An exposed β-strand beside a helix poses a problem of two chemistries: polar backbone groups need hydrogen-bond partners if they give up water, while the nonpolar surfaces nearby need a matching shape. Here the site belongs to a TusA family sulfurtransferase from Sporomusaceae, and the binder is a nanobody. All structures and outcomes described are model predictions, and none comes from experiment.

Target sequence: MKRLDMRGLSCPIPLMKTKEAMDAGAVELEVVVDEPAAWENISKLAISQGWQWVCSAGEGEWTLTLRKNA

Starting nanobody: DVQLVESGGGLVQPGGSLRLSCAASGRTLSDDVVGWFRQAPGKEREFVVAIYKGGGIYDAVSLEGRFTISRDNAKNTVYLQINSLRPEDTAVYYCASSERSDGYPVFREEDFDYWGQGTLVTVSS

Numbering runs sequentially along each chain, without an antibody scheme. At the start, the binder's CDR2 loop and framework residue V61 follow the target strand from W53 to A57, while P105 in CDR3 rests on the target helix at W39 and E40. Replacements are always in the binder.

## Variant 1: I57V+Y58R

Binder I57 forms backbone hydrogen bonds with target W53 and C55 and lies against V54. Y58 contacts target W39, W53, C55, A57 and W62, hydrogen-bonding to the last. Swap in I57V+Y58R and the predicted result is a far weaker binder. No reliable pose emerges. A charge among tryptophans may be costly, but the two replacements cannot be separated.

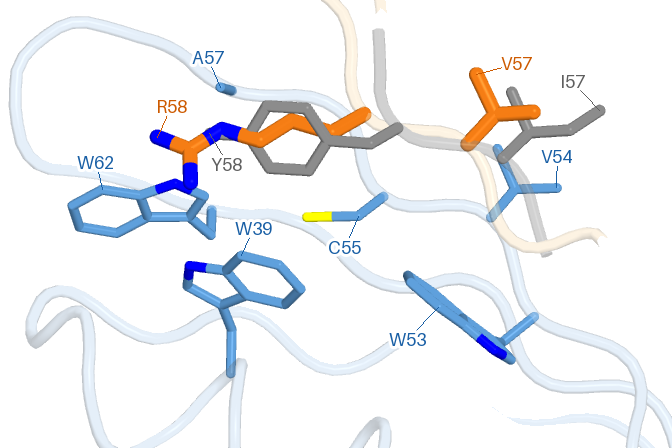
I57V+Y58R near target W39, W53, V54 and W62, with old side chains gray, new ones orange and target residues blue. Each close-up shows one of several predicted models, with close polar atoms joined by dashes; a bond that most other predictions lack is treated as absent in the text.

## Variant 2: Y104K

Y104, in CDR3, has no lasting contact with the target. With Y104K, the predicted affinity rises. Lysine makes no lasting contact either, so contacts do not explain the gain. Y104K is carried forward.

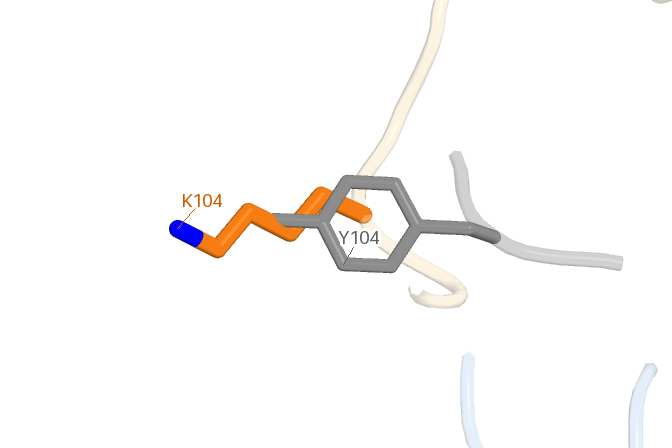
Y104K, with no target residue near enough to draw.

## Variant 3: I57L+G103F

Binder I57 pairs with the target strand, and G103 grazes target E40 and K44. The model estimates that I57L+G103F greatly diminishes binding. It finds no convincing arrangement of the complex, and blame cannot be assigned to either replacement.

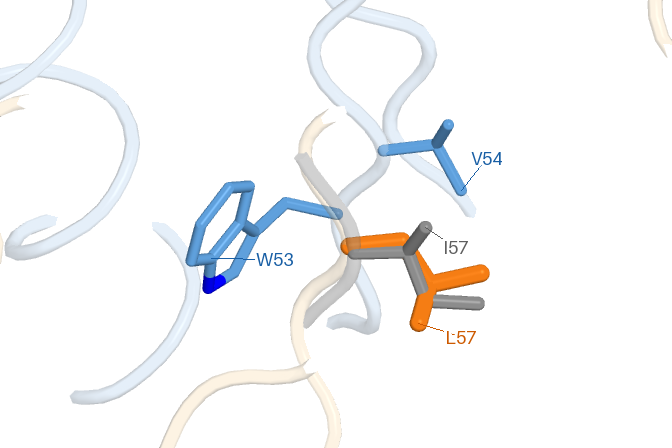
I57L beside target W53 and V54.

## Variant 4: D102I+G103F

Binder D102 only brushes target K44, and G103 brushes E40 and K44. What D102I+G103F does to predicted binding is strengthen it. F103 lies against target W39, E40, S43 and K44, I102 grazes W39, and P105 shifts from W39 and E40 to P36. The ring plausibly covers helix surface that glycine leaves open, although the credit belongs to the pair. Both are kept.

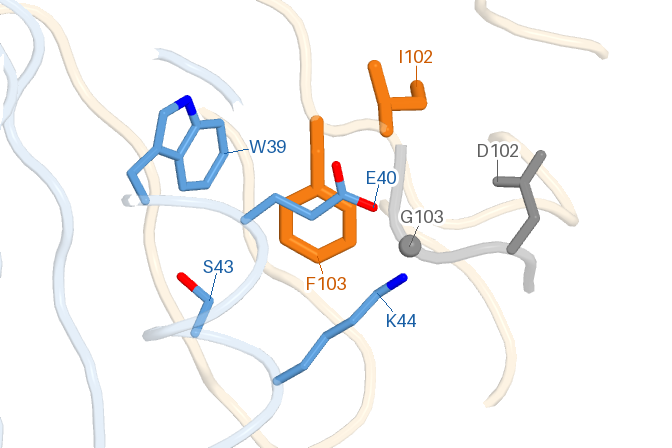
D102I+G103F by target W39, E40, S43 and K44, with the old binder laid onto the new pose.

## Variant 5: I57G

Binder I57 bonds to the target strand through its backbone and meets V54 with its side chain. Introduced into the binder, I57G gives a predicted affinity that is severely compromised. No dependable pose remains. Glycine retains the backbone groups, so lost packing or added flexibility is the likely cause.

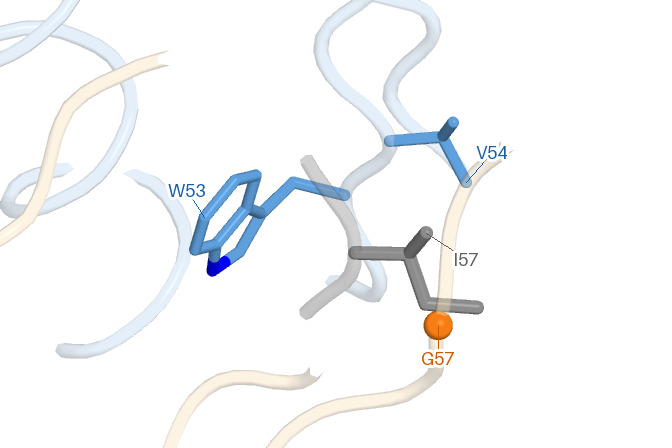
I57G by target W53 and V54, laid onto the earlier design's pose.

## Variant 6: I57W

The same isoleucine, next to target V54, now becomes tryptophan. The modelled grip of the I57W variant loosens greatly, again without a credible pose. The indole may be too bulky for the strands to pair. Together with glycine, it suggests a preference for intermediate size.

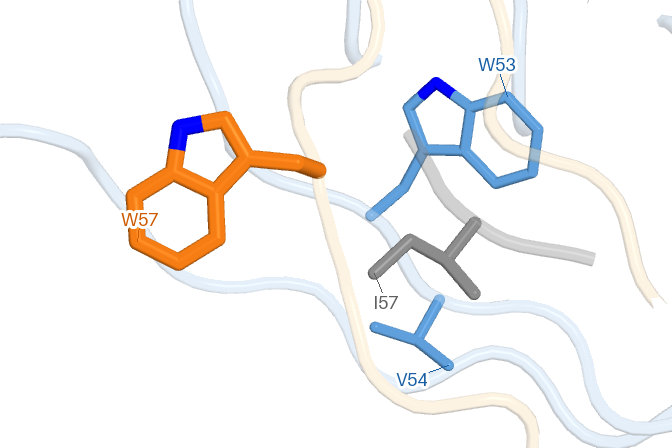
I57W by target W53 and V54, laid onto the earlier design's pose.

## Variant 7: Y58W

Binder Y58 now contacts target W39, C55, A57 and W62, still hydrogen-bonding to W62. Swap in Y58W and the binder is expected to end up much weaker. The model cannot place it reliably. The space between helix and strand may be too tight for a fused ring.

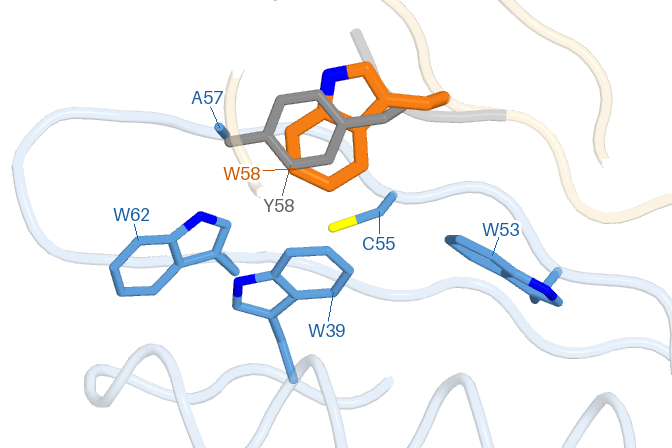
Y58W among target W39, W53, C55, A57 and W62.

## Variant 8: Y52F+D59E+K104S

Binder Y52 rests on target W53, and K104 now grazes W39. D59 makes backbone hydrogen bonds with target C55 and A57, plus a hydrogen bond to S56. With Y52F+D59E+K104S, the predicted affinity stays about where it was. F52 and E59 preserve those interactions, E59 also leans on S56 as binder V61 leaves it, and S104 skims W39 and E40. The hydroxyl of Y52 seems dispensable, though opposing effects could cancel. None is adopted.

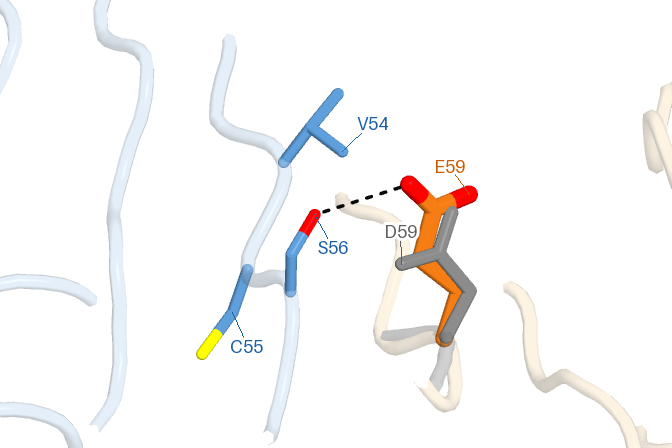
D59E beside target V54, C55 and S56.

## Variant 9: G56N+F103Y+P105L

Binder G56 lightly touches target W53, F103 covers W39, E40, S43 and K44, and P105 meets P36 and W62. The model estimates that G56N+F103Y+P105L sharply diminishes binding, and offers no trustworthy pose. Replacing glycine and proline could reshape both loops, but the added hydroxyl might also be responsible.

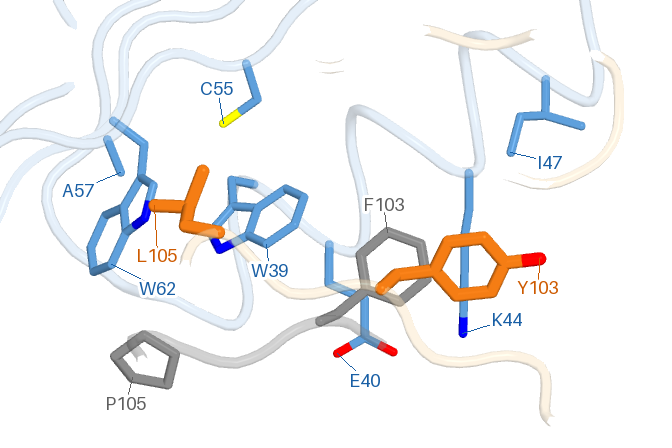
F103Y+P105L near target W39, E40, K44 and W62, laid onto the earlier design's pose.

## Variant 10: Y58L

Binder Y58 spans target W39, C55, A57 and W62 and hydrogen-bonds to W62. What Y58L does to computed binding is strengthen it. Leucine touches only W39 and C55, the hydrogen bond disappears, and binder F103 leaves target S43. Given the result with tryptophan, a compact nonpolar group probably fits this space more easily than a large one. Y58L joins the best design so far.

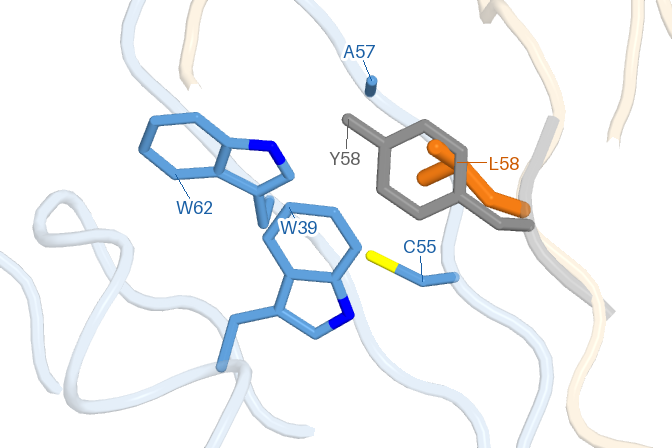
Y58L among target W39, C55, A57 and W62.

## Variant 11: D59Y

Binder D59 pairs with the backbone of target C55 and A57, and both touches and hydrogen-bonds to S56. Introduced into the binder, D59Y gives a predicted affinity that is badly compromised. Y59 keeps the backbone bonds but trades S56 for V54. Binder V61 also loses target S56, and P105 loses P36, suggesting that the large ring disturbs how the binder sits.

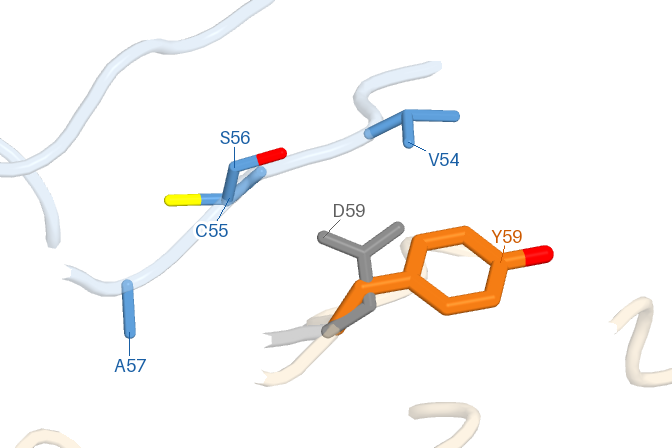
D59Y along target V54, C55, S56 and A57.

## Variant 12: E99L

E99, in CDR3, has no persistent target contact. The predicted grip of the E99L variant loosens. L99 also stays clear of the target, while binder F103 regains target S43. These contacts do not account for the decline.

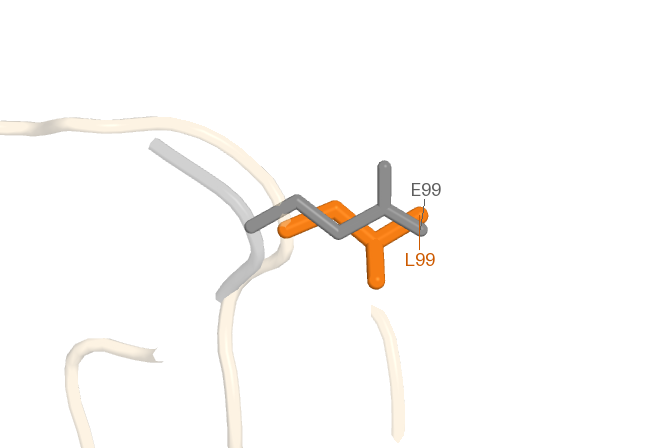
E99L, with the old binder laid onto the new pose and no target residue near enough to draw.

## Variant 13: I57L+D59Y+E99L

Binder I57 and D59 pair with the target strand, touching V54 and S56 respectively, while E99 stands apart. Swap in I57L+D59Y+E99L and the modelled binder ends up far weaker. The backbone bonds survive, and both L57 and Y59 meet target V54. Binder L58 moves from target W39 to A57, and F103 adds K44 and I47. D59Y and E99L are each unfavorable alone, so the loss says little about L57.

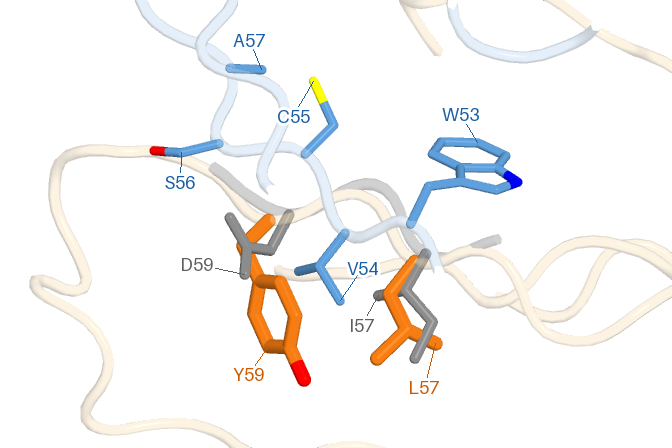
I57L+D59Y along the target strand from W53 to A57.

## Variant 14: I57L+D59H+V106R

Again binder I57 meets target V54 and D59 bonds to S56, while V106 has no regular target contact. With I57L+D59H+V106R, the predicted affinity rises. L57 reproduces the contacts of isoleucine, H59 retains only the backbone bonds, and R106 stays off the target. Binder F103 regains target S43, and V61 loses S56. The hydrogen bond to S56 thus appears expendable, so its loss is unlikely to explain D59Y on its own. No single replacement can claim the gain, and all three are kept.

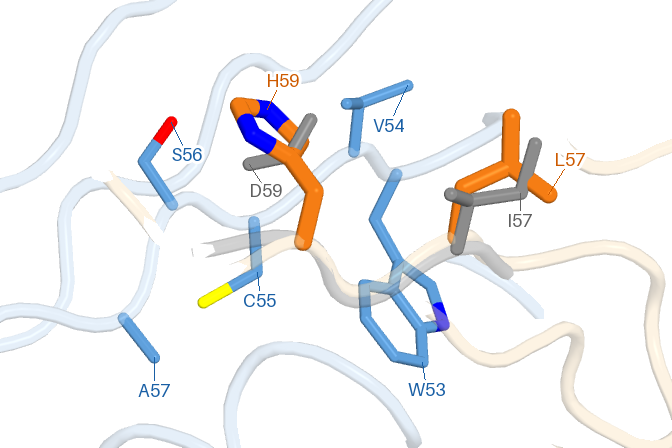
I57L+D59H along the target strand from W53 to A57.

## Variant 15: L57F

Binder L57 bonds to the backbone of target W53 and C55 and lies against V54. The model estimates that L57F diminishes binding. F57 has the same partners, so the difference may be one of shape, with a flat ring fitting V54 less well than a branched aliphatic chain.

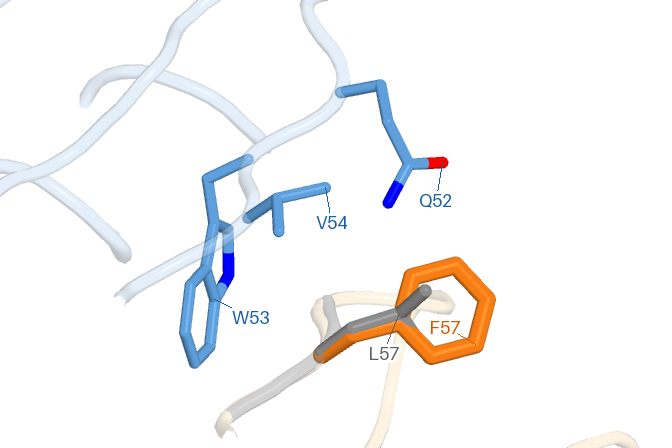
L57F beside target Q52, W53 and V54.

## Variant 16: F107L

Binder F107 makes only a glancing contact with target W39. What F107L does to predicted binding is weaken it greatly. L107 loses that contact, while binder E64 gains a hydrogen bond to target S56. So large an effect from so marginal a contact suggests that the ring helps support CDR3.

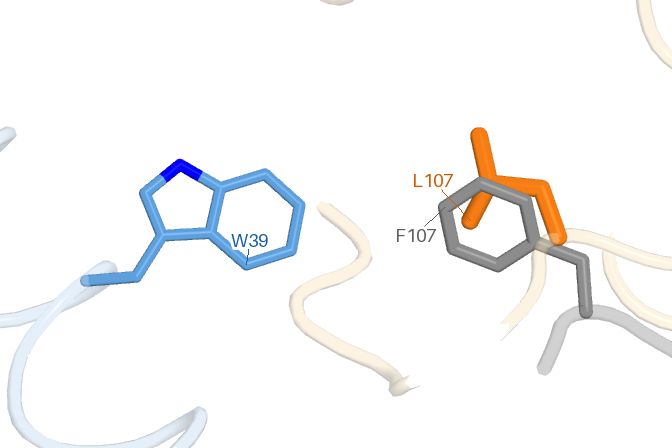
F107L near target W39.

## Variant 17: G54R

Binder G54 skims target I47 and Q52. Introduced into the binder, G54R gives an expected affinity that is severely compromised, with no reliable pose. Arginine may lack room here, or the CDR2 turn may need a conformation that glycine adopts most easily.

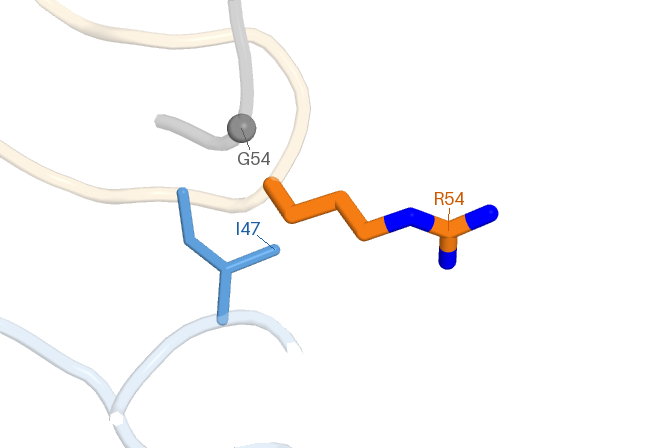
G54R near target I47.

## What the target wants

The best design overall is variant 14, which carries I57L+Y58L+D59H+D102I+G103F+Y104K+V106R. It is predicted to bind far better than the start, with a confidently modelled interface.

Final nanobody: DVQLVESGGGLVQPGGSLRLSCAASGRTLSDDVVGWFRQAPGKEREFVVAIYKGGGLLHAVSLEGRFTISRDNAKNTVYLQINSLRPEDTAVYYCASSERSIFKPRFREEDFDYWGQGTLVTVSS

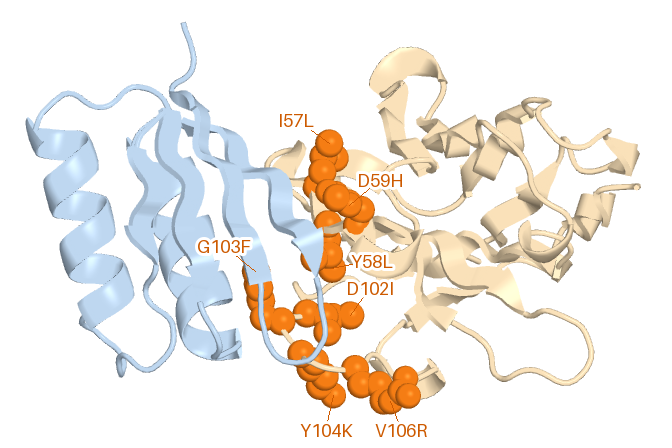
The final complex, with the target pale blue, the binder pale orange and side chains that differ from the start as orange spheres.

The predictions favor a binder whose backbone, at positions 57, 59 and 61, pairs with target W53, C55 and A57. Binder position 57 suits isoleucine or leucine against target V54, and position 58 suits leucine against W39 and C55. Position 59 accommodates aspartate and, in the combinations tried, glutamate or histidine. An aromatic ring at binder position 52 rests on target W53. On the helix, the favored arrangement has binder F103 over target W39, E40 and S43, with P105 against P36 and the neighboring W62.

The predictions disfavor glycine or aromatic rings at binder position 57, tryptophan at 58 and tyrosine at 59. They also favor keeping binder G54, E99 and F107 and adopting K104, although these residues touch the target lightly or not at all. At this site, fit appears to count for more than added bulk or extra contacts.